# Reading a minibinder interface through its mutations

The target is an ArnR1-like winged helix-turn-helix domain-containing protein: MLQLKEKLHLILKCISTDSMAKLKDMDRTLPLIEHLLFHGFIKELQDEYQEKKYEITDKGIKMLKNIEK

The starting binder has 79 residues: SSKEEIEFRLLDLILGYMDIQDKSGKNVSDEAMEALMEALDAYGDPKEALEILKKEIDNDPEAPEEMKEEVEELIKEAQ

This is the structural model for those sequences.
Amino acid sequence: MLQLKEKLHLILKCISTDSMAKLKDMDRTLPLIEHLLFHGFIKELQDEYQEKKYEITDKGIKMLKNIEK
Amino acid sequence: SSKEEIEFRLLDLILGYMDIQDKSGKNVSDEAMEALMEALDAYGDPKEALEILKKEIDNDPEAPEEMKEEVEELIKEAQ
């Protein structure tokens, strides 16, 4: 079972590298993504046609670097 | 009053406080960032994580009073 810090690390890393497939199997990712969106660590890209996409913000990159220290 | 509700409010406080530190226009304190990372590591025990966060927020004169009150409320609910 992953700790919260490790879940946040994986989510931010997957968004920053556009590797979202790994997140499909992780439990309860949507609530974490919603918190990251609300506080500005990621932002939603406009997707007129298909699935929502996310982009990491400068704030999110800063958090990711601190998790990886 | 579920553990899940407390955990979501705790996450909101941790990420919200990190956002405030980032927007303050000052260098994010190494001590504050370390405290936030320590709180994230302690997340499996919400009471411990809240105490870590409380210590950091109480010592920050720029932290919103509403945030200090929410931390105190959550500590009471986590008991």

The binder's first two helices meet a largely helical site. There the target offers nonpolar side chains, including Leu4, Leu32, Phe41 and Met63, alongside His35, His39 and the positively charged Lys5, Arg28 and Lys59.

Every structure and change in binding here is computed, not measured. Each candidate is compared with the incumbent, the best design so far.

## Candidate 1

Are phenylalanine 8 to tyrosine, aspartate 12 to glycine and glycine 16 to lysine favourable or unfavourable for binding? Favourable, by prediction, and this becomes the incumbent.

All three lie in helix 1. Phe8 rested on target Arg28, Pro31 and His35. Tyr8 meets target Leu4, Pro31 and Leu32 and hydrogen-bonds to Lys7 and, through the backbone, His35. Gly12 gives up aspartate's hydrogen bond to target His39, which Lys16 now leans on. Tyrosine plausibly suits this mixed polar and nonpolar patch, but no mutation is tested alone.

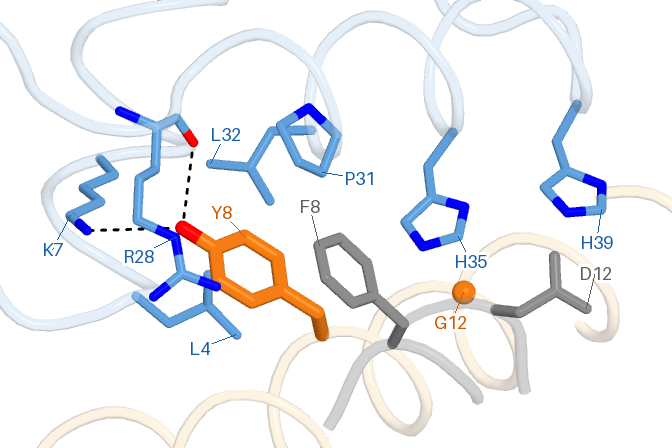
Phenylalanine 8 to tyrosine and aspartate 12 to glycine near target Lys7, Pro31, His35 and His39, with old side chains gray, new ones orange and target residues blue. Throughout, dashed lines are the polar contacts of just the one model drawn; some don't hold up in repeat predictions, and the text doesn't count them.

## Candidate 2

Do leucine 15 to isoleucine and aspartate 41 to glutamate weaken or strengthen binding? They are predicted to weaken it greatly; the incumbent stays.

No reliable complex emerges. Leu15 had nestled among target His35, Leu36, His39, Phe41 and Met63, while Asp41, in helix 2, touched Lys5. Isoleucine branches closer to the backbone and may fit poorly, although the longer glutamate could also contribute.

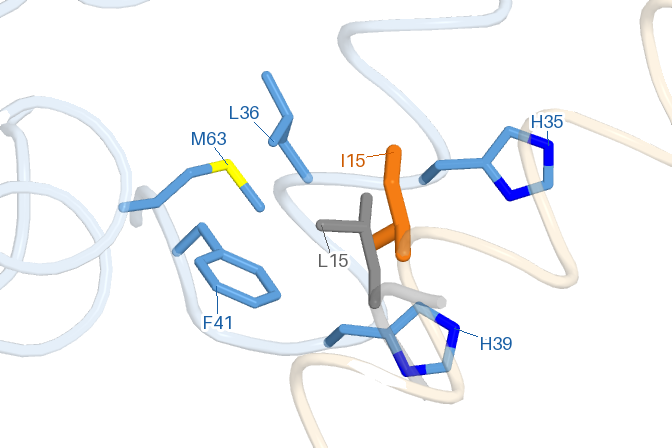
Leucine 15 to isoleucine beside target His35, Leu36, His39, Phe41 and Met63.

## Candidate 3

Are methionine 18 to phenylalanine and glutamine 21 to leucine deleterious to binding? No, they are predicted to be advantageous, and both are kept.

Phe18 retains methionine's contacts with target Phe41 and Met63 and adds Lys59 and Lys62. Its broad ring probably suits the lysines' hydrocarbon stems. Binder position 21 makes no lasting contact before or after, though an indirect effect is possible.

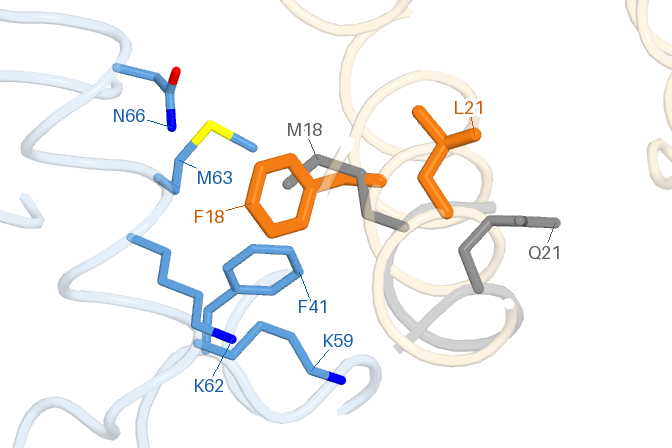
Methionine 18 to phenylalanine and glutamine 21 to leucine, with target Phe41, Lys59, Lys62 and Met63.

## Candidate 4

How do tyrosine 43 to glutamate and glutamate 73 to lysine affect the thermodynamic favourability of binding? It is essentially unaffected in the prediction, so neither is adopted.

In the binder's loop, Glu43 reaches target Gln3, where tyrosine had no stable contact. Position 73, in helix 4, stays off the interface. Packing lost along helix 1 may offset the gain.

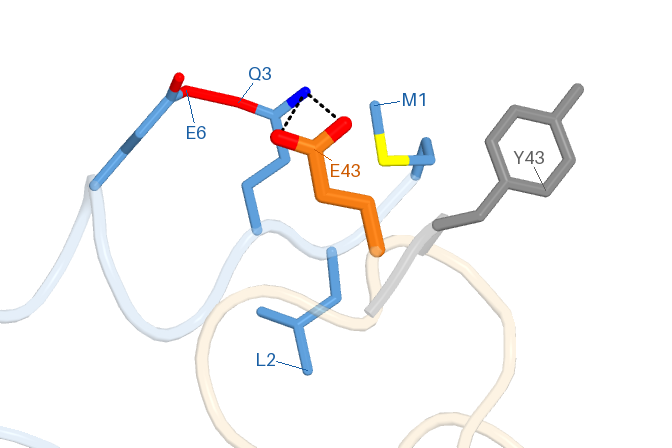
Tyrosine 43 to glutamate near target Leu2, Gln3 and Glu6.

## Candidate 5

How do leucine 10 to aspartate, phenylalanine 18 to leucine and glycine 44 to alanine alter recognition of the target? Predicted recognition worsens sharply; the incumbent stands.

The binder's placement becomes uncertain. Leu10 and Gly44 only grazed the target, whereas Phe18 covered the patch around target Phe41. Losing that ring may matter, but aspartate could also destabilise helix 1, and alanine could strain the loop.

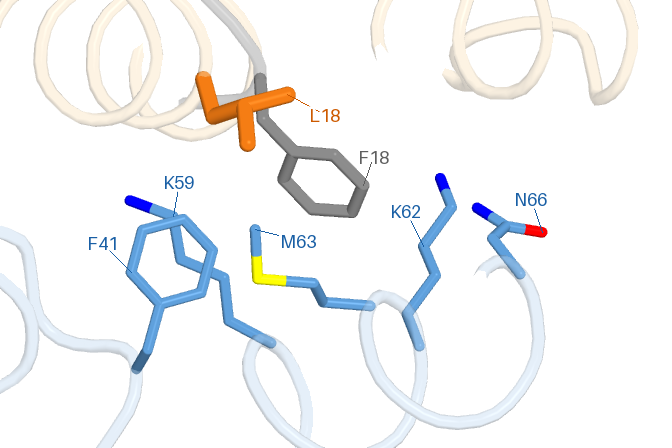
Phenylalanine 18 to leucine beside target Phe41, Lys59, Lys62 and Met63.

## Candidate 6

Are glutamate 7 to serine, leucine 36 to isoleucine and tyrosine 43 to glutamate favourable or unfavourable? They are computed to be favourable, and all carry forward.

Glu43 now touches target Gln3 and Leu4 and hydrogen-bonds to Leu4's backbone. Binder Tyr8 gains bonds to target Lys7 and the Arg28 backbone. Ser7, like its predecessor, merely brushes target Leu4, and Ile36 stays clear. Glu43 brought no net gain in candidate 4, so its companions may matter indirectly.

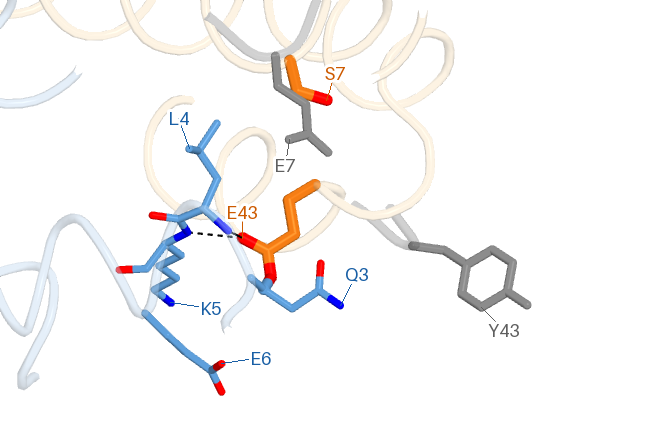
Tyrosine 43 to glutamate and glutamate 7 to serine near target Gln3, Leu4 and Lys5, with the old binder laid onto the new pose.

## Candidate 7

Do aspartate 41 to serine, lysine 47 to valine and isoleucine 52 to leucine weaken or strengthen binding? Neither; predicted binding is about steady, and the incumbent remains.

Ser41 loses the salt bridge to target Lys5, and both helix 3 mutations lie off the interface. The bridge seems dispensable here, perhaps because water competes for exposed charges.

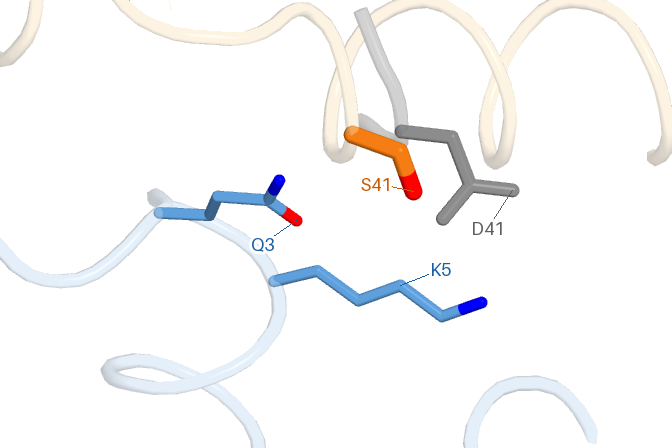
Aspartate 41 to serine near target Gln3 and Lys5.

## Candidate 8

Are lysine 16 to glutamine, valine 28 to glutamate and methionine 33 to glutamine deleterious? No, they look neutral in the prediction and are not retained.

Gln16 lies against target His39 as lysine did, suggesting that charge is unnecessary there. Gln33 loosens methionine's contact with target Asn66, while the loop's Glu28 comes just within reach of target Lys62 and Asn66.

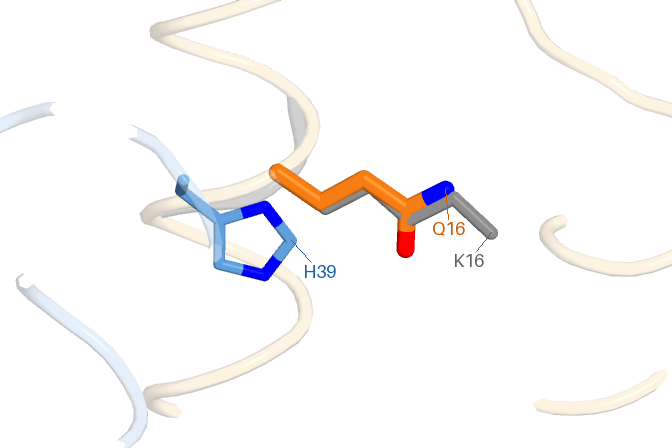
Lysine 16 to glutamine beside target His39.

## Candidate 9

How do tyrosine 8 to glutamate, aspartate 19 to isoleucine and aspartate 22 to methionine affect the favourability of binding? The computed favourability falls steeply; the incumbent holds.

No dependable binding arrangement is found. The mutations remove the ring lying on target Pro31 and Leu32, together with Asp19's salt bridge to target Lys59 and Asp22's to Lys62. Any of these losses could matter.

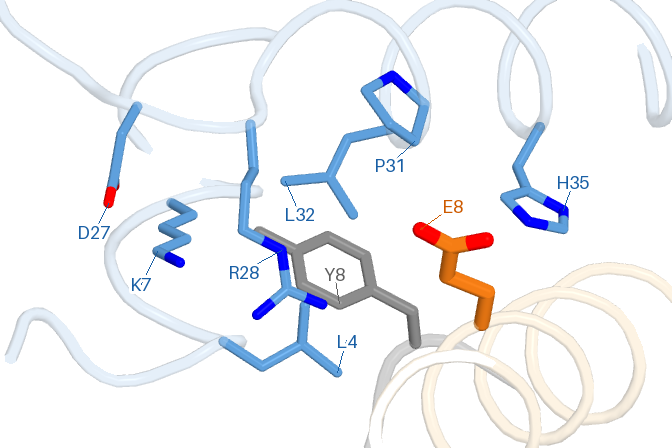
Tyrosine 8 to glutamate near target Lys7, Arg28, Pro31 and Leu32.

## Candidate 10

How do leucine 11 to valine and glutamate 43 to leucine alter recognition? Modelled recognition improves greatly, making this the incumbent.

Val11 keeps leucine's contacts with target Leu4 and Leu32 and adds His35, while binder Gly12 gains a backbone hydrogen bond to target His39. The smaller valine may let helix 1 settle closer. Leu43 gives up glutamate's hydrogen bond but offers target Leu4 a nonpolar partner. Either mutation, or both, could supply the gain.

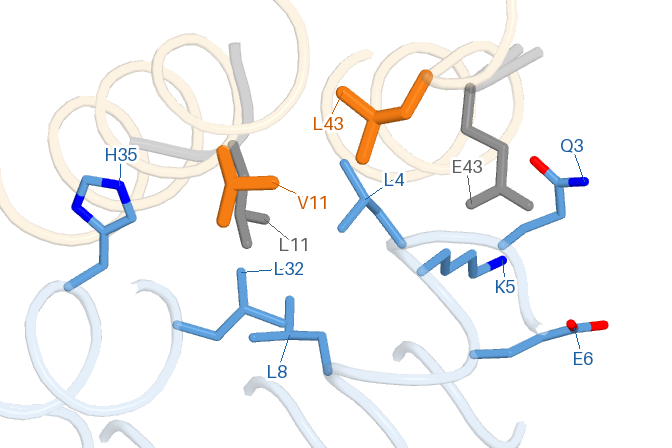
Leucine 11 to valine and glutamate 43 to leucine, with target Leu4, Leu32 and His35.

## Candidate 11

Are glutamate 4 to isoleucine, isoleucine 36 to glutamine and aspartate 41 to asparagine favourable or unfavourable? Unfavourable, by prediction, so none is kept.

Ile4 loses the salt bridge to target Arg28, and Asn41 trades the one to target Lys5 for a hydrogen bond. Since Ser41 was tolerated, suspicion leans toward position 4, or toward Gln36 disturbing the binder's own packing.

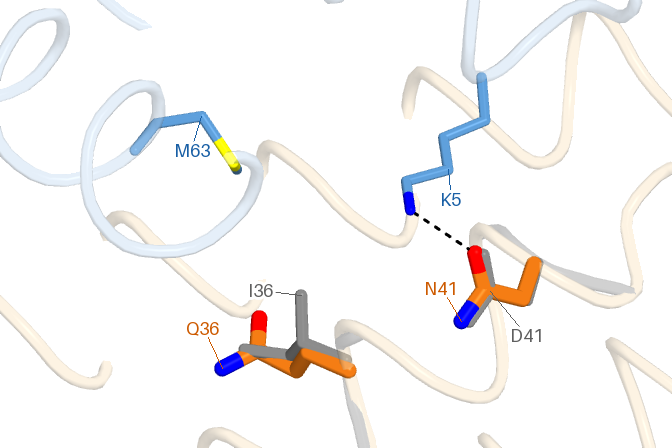
Aspartate 41 to asparagine and isoleucine 36 to glutamine, with target Lys5 and Met63.

## Candidate 12

Do tyrosine 8 to glutamine, glycine 12 to leucine and leucine 15 to serine weaken or strengthen binding? They are expected to weaken it severely; the incumbent stays.

The complex cannot be modelled with confidence. Gln8 and Ser15 remove two large packing surfaces, while Leu12 adds bulk where the binder's backbone approached target His39. Gaps and crowding are both plausible.

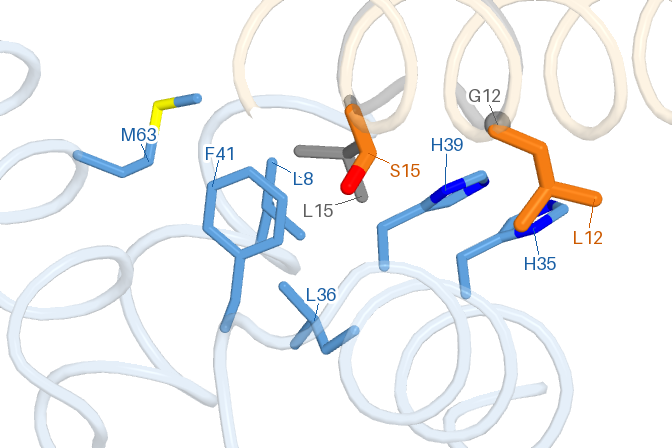
Leucine 15 to serine and glycine 12 to leucine near target His35, His39 and Phe41, with the candidate laid onto the incumbent's pose.

## Candidate 13

Are valine 11 to leucine and phenylalanine 18 to methionine deleterious? Yes, they are predicted to be, and both are dropped.

Each restores a starting residue. Leu11 keeps target Leu32 but loses Leu4 and His35, and Met18 loses target Lys59. This fits a preference for valine and phenylalanine without separating their contributions.

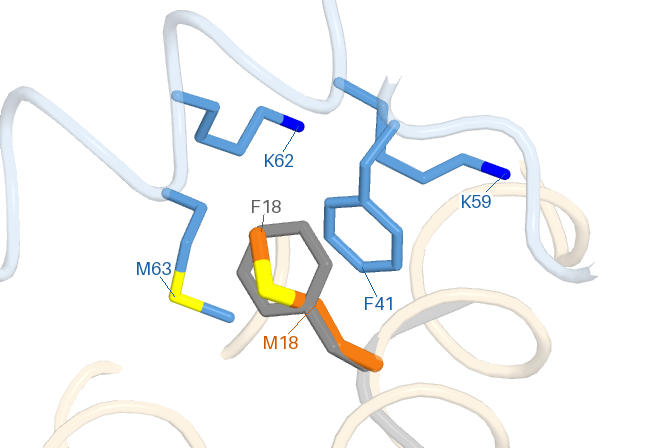
Phenylalanine 18 to methionine beside target Phe41, Lys59, Lys62 and Met63.

## Candidate 14

How do glutamate 5 to lysine, arginine 9 to histidine and aspartate 41 to leucine affect the favourability of binding? It goes down in the prediction; the incumbent remains.

Binder position 5 loses its salt bridge to target Arg28 and now carries a like charge, a plausible cost. Leu41 still touches target Lys5 but cannot pair with its charge. His9, like arginine, only skims target His35.

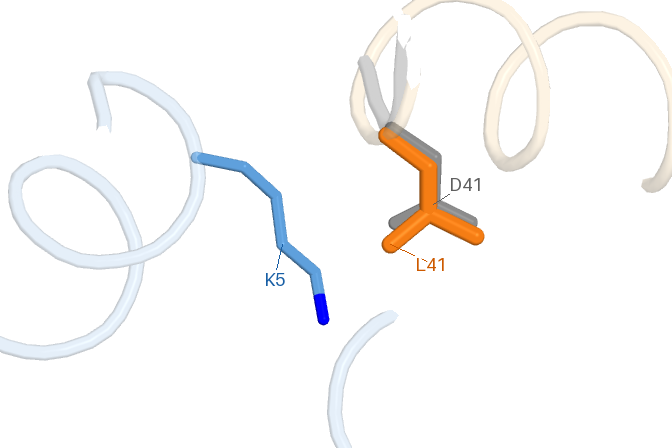
Aspartate 41 to leucine beside target Lys5.

## Candidate 15

How do tyrosine 8 to histidine and glycine 12 to lysine alter recognition? Predicted recognition worsens drastically, and neither is adopted.

No convincing docked structure results. Histidine's smaller ring may fail to span target Leu4, Pro31 and Leu32 or to reach Lys7. Lys12 may crowd target His39, although the starting design accommodated aspartate at this position.

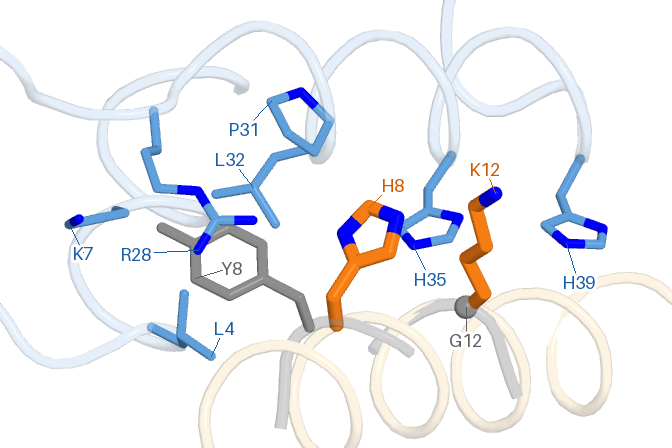
Tyrosine 8 to histidine and glycine 12 to lysine near target Lys7, Pro31 and His39, with the candidate laid onto the incumbent's pose.

## Candidate 16

Are serine 7 to tyrosine, lysine 16 to serine and phenylalanine 18 to tryptophan favourable or unfavourable? They are computed to be strongly unfavourable; the incumbent stands.

Tyr7 gains contact with target Leu4, but Ser16 scarcely reaches His39 and Trp18 loses Lys59. Binder Val11 also leaves target His35, and Gly12's hydrogen bond disappears. The larger rings may be shifting helix 1.

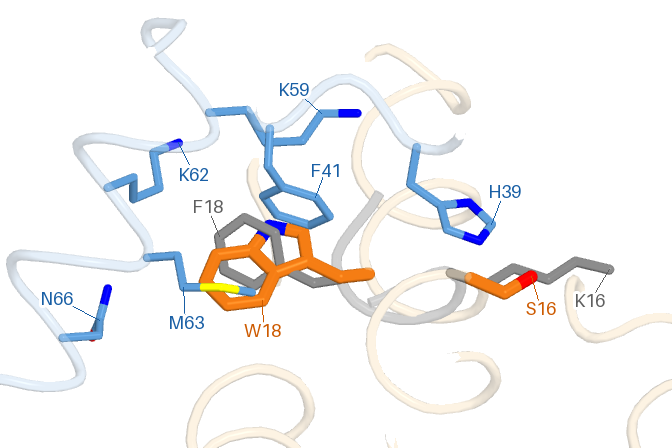
Phenylalanine 18 to tryptophan and lysine 16 to serine, with target His39, Phe41, Lys59 and Met63.

## What this target wants

The best design overall is candidate 10, which builds on candidates 1, 3 and 6 and is predicted to bind far better than the start: SSKEEISYRLVGLILKYFDILDKSGKNVSDEAMEAIMEALDALGDPKEALEILKKEIDNDPEAPEEMKEEVEELIKEAQ

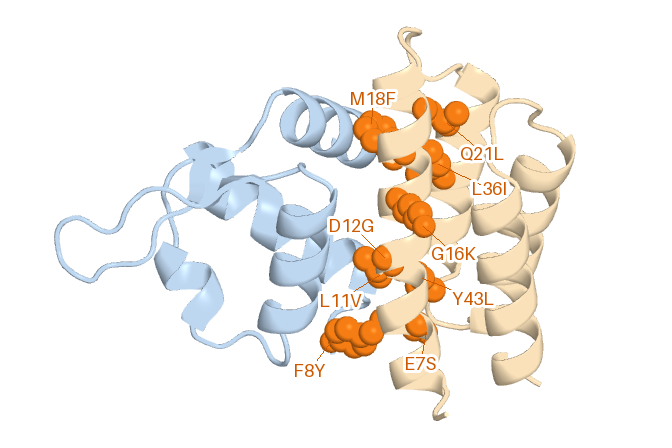
The final complex, with the target pale blue, the binder pale orange and side chains that differ from the start as orange spheres.

The predictions favour a closely fitted helix 1, though grouped mutations leave individual preferences tentative. On the binder, they favour tyrosine at 8 for target Lys7, Pro31 and Leu32, compact valine at 11, and glycine at 12 beside target His39. Leucine at 15 and phenylalanine at 18 cover the region around target Phe41, and position 16 accepts a long polar side chain.

Around this core, the favoured design keeps acids at binder positions 4 and 5 for target Arg28, and at 19 and 22 for target Lys59 and Lys62. Binder Met37 lies on target Ile67, and Leu43 on target Leu4. The binder's Asp41 appears replaceable by serine.

The predictions argue against replacing Tyr8 or Leu15, adding bulk at 11 or 12, swapping Phe18 for a smaller or larger side chain, and removing the acids that face target Arg28.